Swapping side chains on a nanobody against a DUF3862 protein

A phenylalanine sits on a loop beside a patch of beta strands, marking the nanobody's site on its target, a DUF3862 domain-containing protein from Gammaproteobacteria. All structures and outcomes here are model predictions, and none comes from an experiment.

The target sequence is MFKKVTLTLCIATLTVLAGCNKLTEDNYSKLKMGMERKEVERIFGSPKECQSAFKATNCSWQEGDATLQVQFVESKVLSYFGNKIK

The starting nanobody is QVQLQESGGGLVQAGGSLRLSCAASGRTFSILAVGWFRQAPGKEREFVATVFPRIDLIVYADFVKGRFTLSRDNAKNMVYLQMNSLKPEDTAVYYCGAKERLDLRTLFTDAEYWGQGTQVTVSS

Computed backbone of the complex, before any changes:
């Protein structure tokens, strides 16, 4: 087990749970236009699904009723929208 | 409402250069995605290059391969396409297109506002 995992409070203890809820108001406030996709995924984890056309990609995340949509162009955030984020 | 006017087209020999200009009225370019599209006879209009608002990201079509450079002058409300190393296959009507709404599906295929186009002809 990872004794030094302190980043998220997703307990290293047997985080048998697939994940902590990351669609939080605090995390949402970190989003910025121009942010790199890998940084978005560091904050929110892997998206539920993505669709791409040419150099643009739209990805979504969902936790319960909360959803997040992020539009990327060349891996940079162009726009984002959260619904029912706590 | 945005009105767009292209200029700078013309006849040039292969290997030559042209600079296209797009002037806007009605709204400033700083809040719009503004780009260039082209249409050769008998072909569909195709994406050339676009600059996105606020993040200064510029995207080029793959066929550009460094030959064209898009730039924006917000003070003059102008967008420019510097076209170098022109080839006969670059012959087309070039359209300036602008959009305020950034719909993913049409981001590189359509625009909300169009100019009338400027002809570029590259002779061999």
């Amino acid at each position: 087990m990872f004794k030094k995992v302190t980043l998220t409070l997703c307990i290293a203890t047997l985080t048998v749970l697939a994940g902590c809820n990351k669609l939080t108001e605090d995390n949402y406030s970190k989003l910025k236009m121009g942010m790199e996709r890998k940084e978005v995924e560091r904050i929110f984890g892997s998206p539920k699904e993505c669709q791409s056309a040419f150099k643009a990609t739209n990805c979504s995340w969902q936790e319960g009723d909360a959803t997040l949509q992020v539009q990327f162009v060349e891996s940079k955030v162009l726009s984002y929208f959260g619904n029912k984020i706590k | 409402q945005v009105q767009l006017q292209e200029s700078g087209g013309g006849l040039v020999q292969a290997g030559g250069s042209l600079r296209l200009s797009c002037a806007a009225s009605g709204r400033t370019f700083s809040i719009l995605a503004v780009g260039w599209f082209r249409q050769a006879p008998g072909k569909e209009r195709e994406f050339v290059a676009t600059v996105f608002p606020r993040i200064d990201l510029i995207v080029y079509a793959d066929f550009v391969k460094g030959r064209f450079t898009l730039s924006r002058d917000n003070a003059k409300n102008m967008v420019y396409l510097q076209m170098n190393s022109l080839k006969p296959e670059d012959t087309a009507v070039y359209y300036c297109g602008a959009k305020e709404r950034l719909d993913l599906r049409t981001l590189f295929t359509d625009a909300e506002y169009w100019g009338q186009g400027t002809q570029v002809t590259v002779s061999s």

Numbering runs sequentially along each chain, without an antibody scheme. Every swap is made in the binder, on the best design so far, called the template.

What happens with phenylalanine in place of Leu32 in CDR1? Predicted affinity increases, and this becomes the template. Neither side chain steadily touches the target, but binder Leu104 gains packing on target Gln51, Ser52 and Ala53, suggesting an indirect effect on how the loops settle.

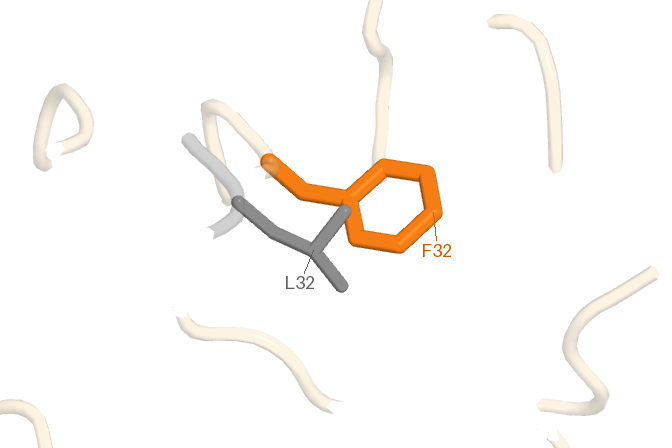
Phenylalanine in place of Leu32, with no target residue close enough to draw; close-ups show old side chains gray, new ones orange and target residues blue. In every panel, a dashed line is a polar contact in that particular model; only those that persist from model to model count as bonds in the text.

What about prolines in place of Ile58 in CDR2 and Leu104 in CDR3? Predicted affinity falls sharply. No reliable pose emerges. Ile58 has no steady contact, whereas Leu104 covers target Gln51, Ser52, Ala53, Ala56 and Asn58. Proline restricts the backbone, so either swap could distort its loop.

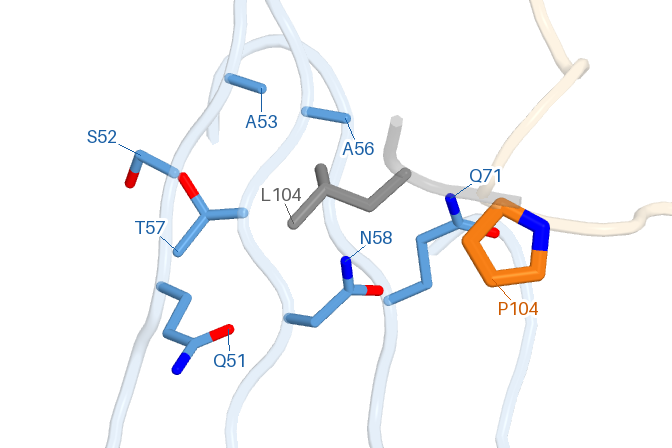
Proline in place of Leu104, near target Gln51, Ala56 and Asn58.

How does the binder fare with phenylalanine in place of Arg54, leucine in place of Ile55, tyrosine in place of Val59 and tryptophan in place of Phe108? It underperforms badly in silico. Its placement becomes uncertain. In the template, Arg54 and Ile55 meet target Met33, Val59 meets Lys55, and Phe108 lies against target Phe54, Lys55 and Ala56. Larger rings may crowd these contacts.

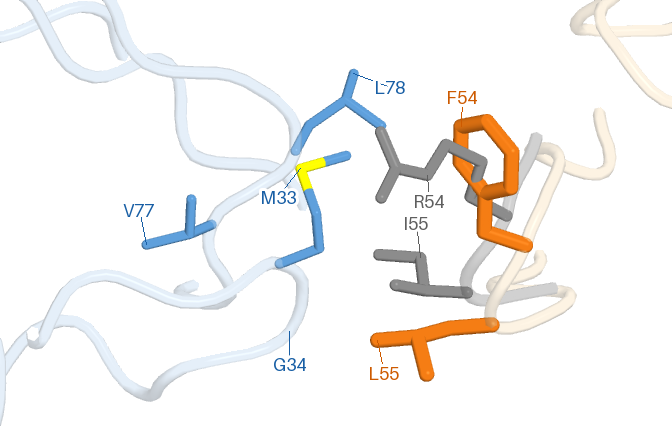
Phenylalanine in place of Arg54 and leucine in place of Ile55, overlaid on the template's pose near target Met33 and Leu78.

What follows from methionine in place of Val59, tyrosine in place of Leu102, glycine in place of Leu104 and aspartate in place of Phe108? Predicted affinity is much lower. The model finds no convincing arrangement. Glycine and aspartate remove the nonpolar side chains covering target Ala56 and its neighbors, a plausible cause, though the other swaps may contribute.

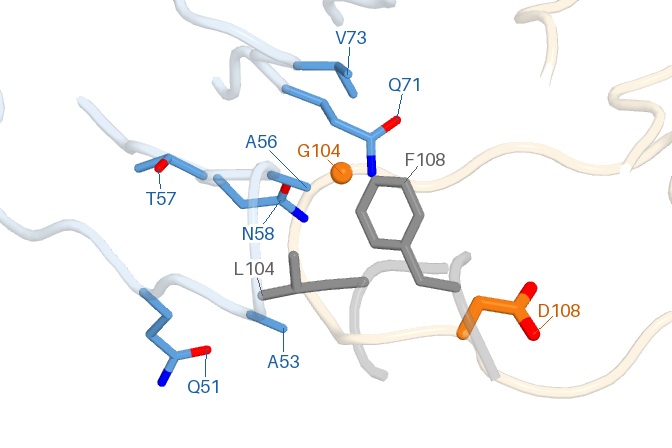
Glycine in place of Leu104 and aspartate in place of Phe108, overlaid on the template's pose near target Ala56 and Val73.

What comes of serine in place of Ala33 in CDR1 and phenylalanine in place of Leu102 in CDR3? The pair strongly outperforms the template in silico and is carried forward. Leu102 touches target Leu78 and makes a backbone hydrogen bond to Gln71; the new ring instead rests against Ala56 and Gln71. Binder Phe32 now reaches Leu78, and Ile55 reaches target Lys76. This repacking may outweigh the lost bond, although Ser33, without steady contact, could also help.

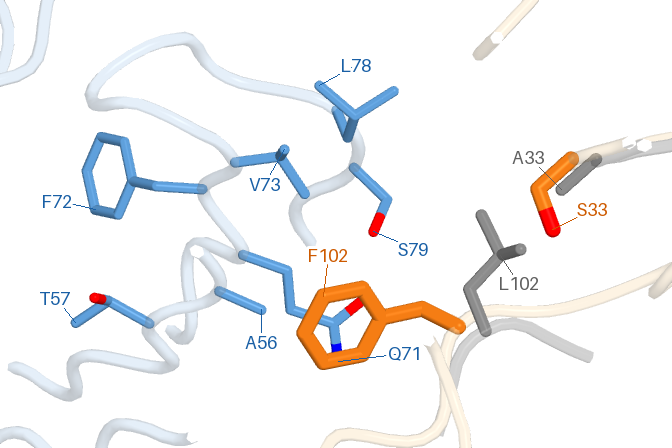
Phenylalanine in place of Leu102 and serine in place of Ala33, with target Ala56, Gln71 and Leu78.

What does methionine in place of Ala111 in CDR3 do? Predicted affinity decreases steeply. Neither residue has a lasting contact with the target, so the contacts do not explain the loss.

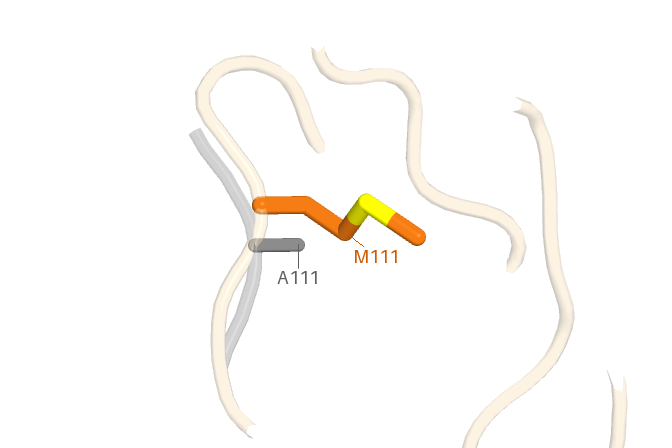
Methionine in place of Ala111, with no target residue close enough to draw.

How about asparagine in place of Phe102 and glutamate in place of Leu107? Predicted affinity is far lower. No dependable pose remains. Asparagine cannot reproduce the ring's broad contact with target Ala56 and Gln71, and glutamate brings charge to a position that grazes nonpolar Ala56 and Val73. Either could be costly.

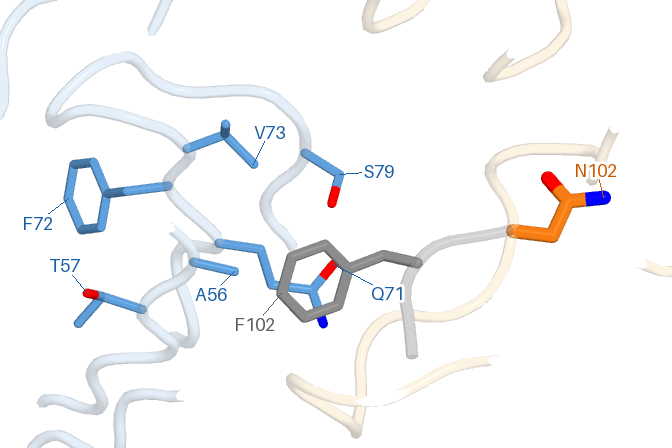
Asparagine in place of Phe102, overlaid on the template's pose near target Ala56 and Gln71.

What is the effect of tryptophan in place of Leu57 in CDR2? This variant underperforms by a wide margin in silico. Leucine fits against target Val73, while tryptophan leaves the model unsure of the pose. Both are hydrophobic, so size or shape probably matters here.

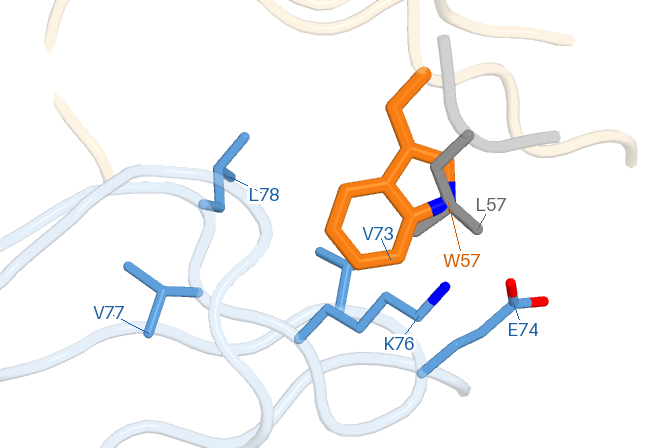
Tryptophan in place of Leu57, near target Val73, Glu74 and Lys76.

And proline in place of Leu57, with lysine in place of Leu107? Predicted affinity drops heavily. The binder again has no clear placement. Both leucines lie by target Val73, which likely suits flexible, nonpolar neighbors better than a rigid proline or a charged lysine.

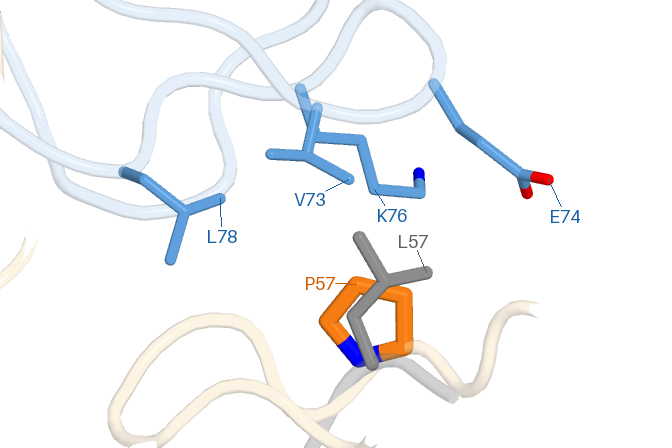
Proline in place of Leu57, overlaid on the template's pose near target Val73.

What results from lysine in place of Ser33 and leucine in place of Phe102? Predicted affinity decreases greatly. Leucine leaves target Ala56 and Gln71 for Leu78, which binder Phe32 and Ile55 stop touching. This resembles an undoing of the earlier repacking, though Lys33 may act indirectly, without steady contact.

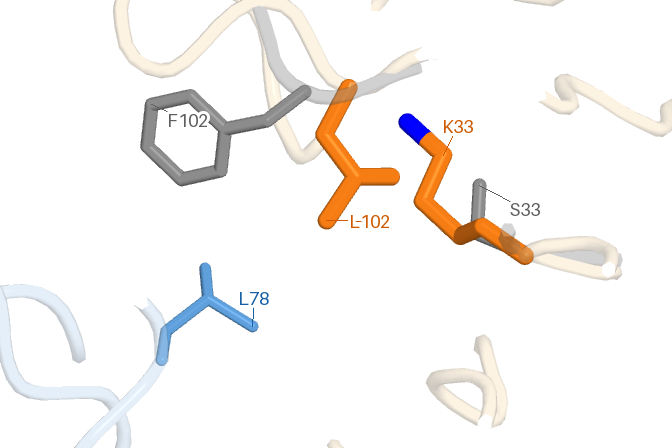
Leucine in place of Phe102 and lysine in place of Ser33, with the old binder overlaid on the new pose near target Leu78.

What happens with isoleucine in place of Val34, serine in place of Arg54, valine in place of Leu104 and leucine in place of Arg105? Predicted affinity is higher, and all four enter the template. Val104 keeps target Gln51, Ser52 and Ala56 and trades Ala53 for Thr57. Leu105 brushes Gln51 and Ala53, where arginine had no steady contact. Ser54 only skims target Met33, which arginine pressed against, and position 34 stays off the interface. Compact nonpolar packing may help, but no swap is isolated.

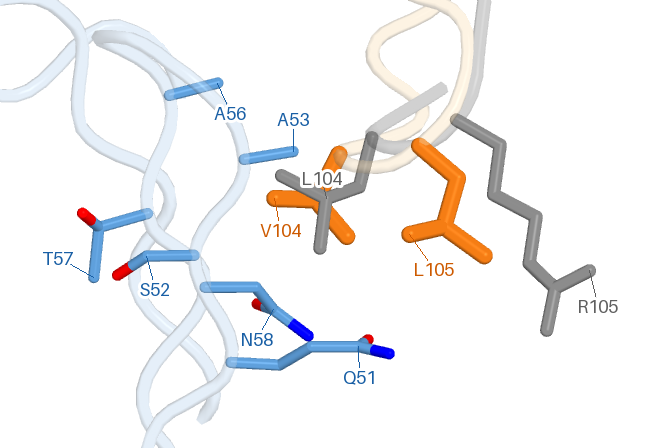
Valine in place of Leu104 and leucine in place of Arg105, with target Gln51, Ala53, Ala56 and Thr57.

How do tyrosine in place of Phe102 and serine in place of Val104 compare? They underperform severely in silico. Tyrosine gains a hydrogen bond to target Asn58 and keeps Gln71 but loses Ala56. Serine gives up valine's packing and merely grazes Asn58, while binder Phe108 shifts from target Lys55 and Ala56 to Val73. The new bond apparently cannot repay the uncovering of Ala56.

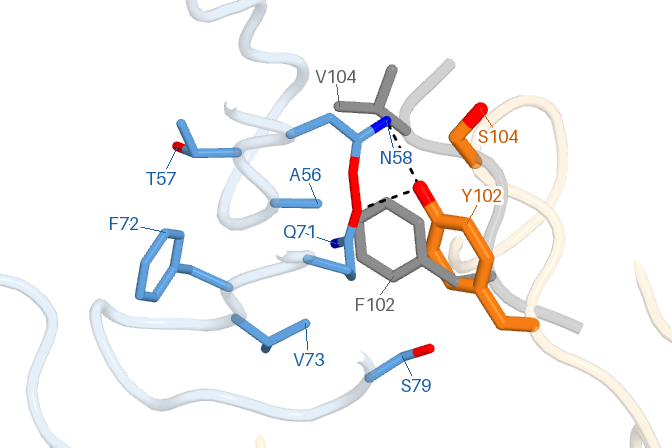
Tyrosine in place of Phe102 and serine in place of Val104, with target Ala56, Asn58 and Gln71.

What about tryptophan in place of Ile55 and leucine in place of Phe108? Predicted affinity plunges. The pose can no longer be trusted. Ile55 nestles among target Met33, Gly34, Lys76 and Leu78, where tryptophan may not fit, and leucine offers target Phe54 no aromatic partner.

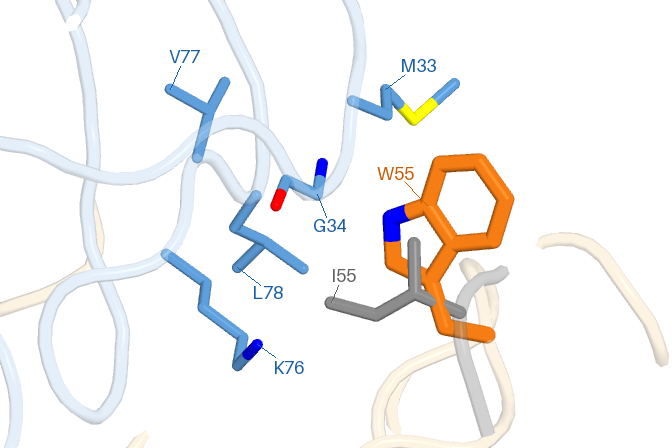
Tryptophan in place of Ile55, near target Met33, Gly34, Lys76 and Leu78.

Where do isoleucine in place of Phe52 and phenylalanine in place of Ser54, both in CDR2, lead? Predicted affinity is substantially lower. Ile52 keeps target Leu78 but loses Val73, while the new ring meets target Met33. Binder Phe32 leaves Leu78, and Phe102 moves there from Ala56. Relocating the ring seems to unsettle the surrounding packing, despite added backbone hydrogen bonds.

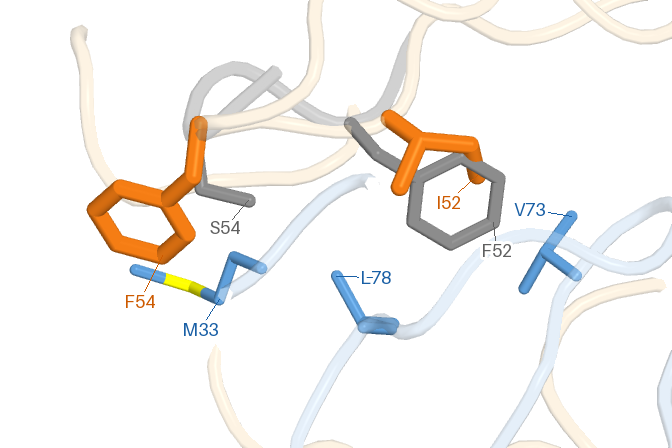
Isoleucine in place of Phe52 and phenylalanine in place of Ser54, with target Met33, Val73 and Leu78.

What follows from leucine in place of Phe32 and serine in place of Ile55? The design falls far short of the template in silico. Neither new residue holds a steady contact, whereas both old ones touch target Leu78 and isoleucine also covers Met33, Gly34 and Lys76. Binder Phe102 loses its packing too, suggesting that these contacts support one another.

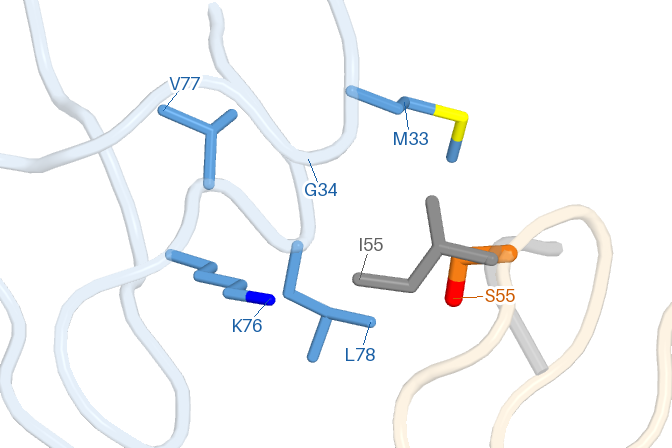
Serine in place of Ile55, near target Met33, Gly34, Lys76 and Leu78.

How does CDR3 respond to leucine in place of Phe102, phenylalanine in place of Val104, arginine in place of Leu105 and serine in place of Ala111? Predicted affinity decreases. Leu102 keeps target Gln71 but trades Ala56 for Leu78, and neither Arg105 nor Ser111 makes steady contact. Phe104 spreads over target Gln51, Ser52, Ala53, Ala56 and Asn58, perhaps making up part of the loss.

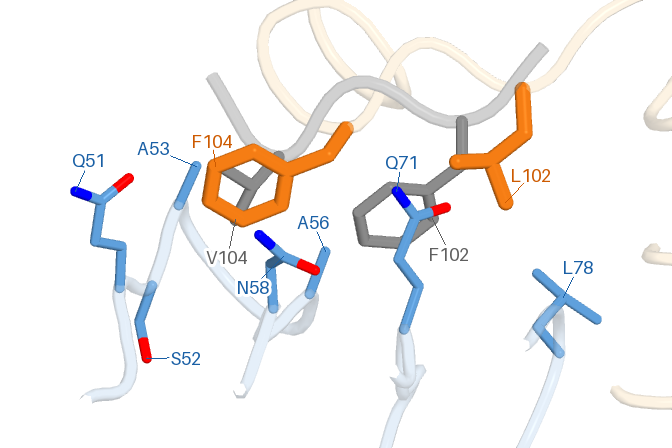
Phenylalanine in place of Val104 and leucine in place of Phe102, with target Ala56, Asn58, Gln71 and Leu78.

What comes of leucines in place of Phe32, Phe102 and Val104, with arginine in place of Ser54? Predicted affinity is much lower. These starting residues largely restore their original contacts: Arg54 on target Met33, Leu102 on Leu78, and Leu104 on Ala56, Asn58 and Gln71. Leu32 loses touch with Leu78, and binder Phe108 lets go of target Lys55 and Ala56. The retained swaps evidently cannot compensate.

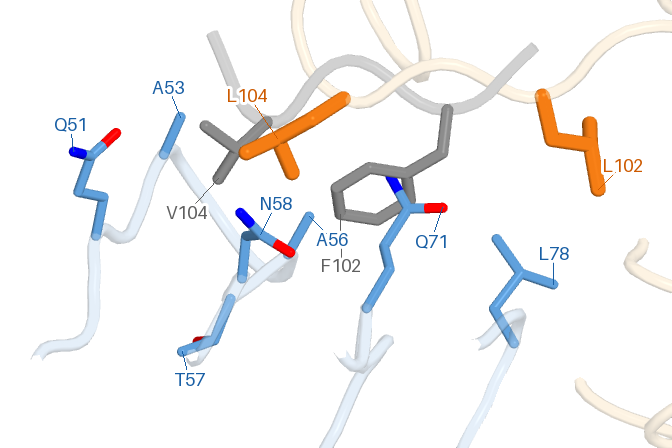
Leucines in place of Val104 and Phe102, with target Ala56, Asn58, Gln71 and Leu78.

The best design overall comes from the round that introduces Val104. It carries Phe32, Ser33, Ile34, Ser54, Phe102, Val104 and Leu105, has a confidently modelled interface and far outperforms the starting nanobody in silico.

Its sequence is QVQLQESGGGLVQAGGSLRLSCAASGRTFSIFSIGWFRQAPGKEREFVATVFPSIDLIVYADFVKGRFTLSRDNAKNMVYLQMNSLKPEDTAVYYCGAKERFDVLTLFTDAEYWGQGTQVTVSS

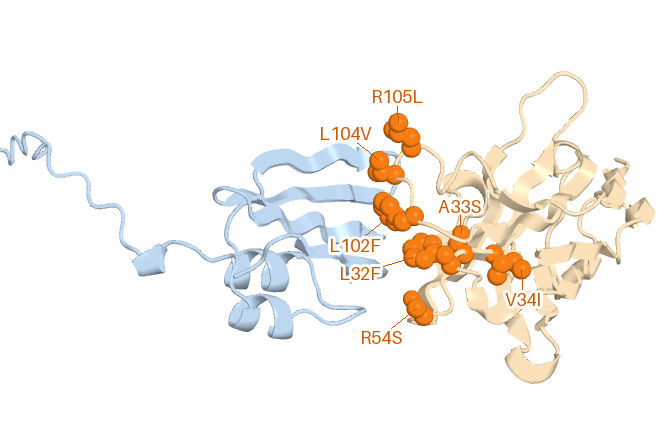
The final complex, with the target pale blue, the binder pale orange and side chains that differ from the start as orange spheres.

The predictions favor closely fitted nonpolar side chains over two neighboring parts of this target. Around target Met33, Val73 and Leu78, they favor binder rings at 32 and 52, isoleucine at 55 and leucine at 57. Around target Ala56, they favor phenylalanine at 102 reaching Gln71, a hydrophobic residue such as valine at 104, and leucine at 107. Binder Phe108 and framework Phe47 supply aromatic partners for target Phe54.

The predictions disfavor tryptophan at 55 or 57, prolines in the contact loops, methionine at 111, and polar or charged replacements for the packing residues, even when hydrogen bonds are gained. Only the gain from Phe32 and the losses from Trp57 and Met111 rest on single swaps; the other preferences are inferred from combinations.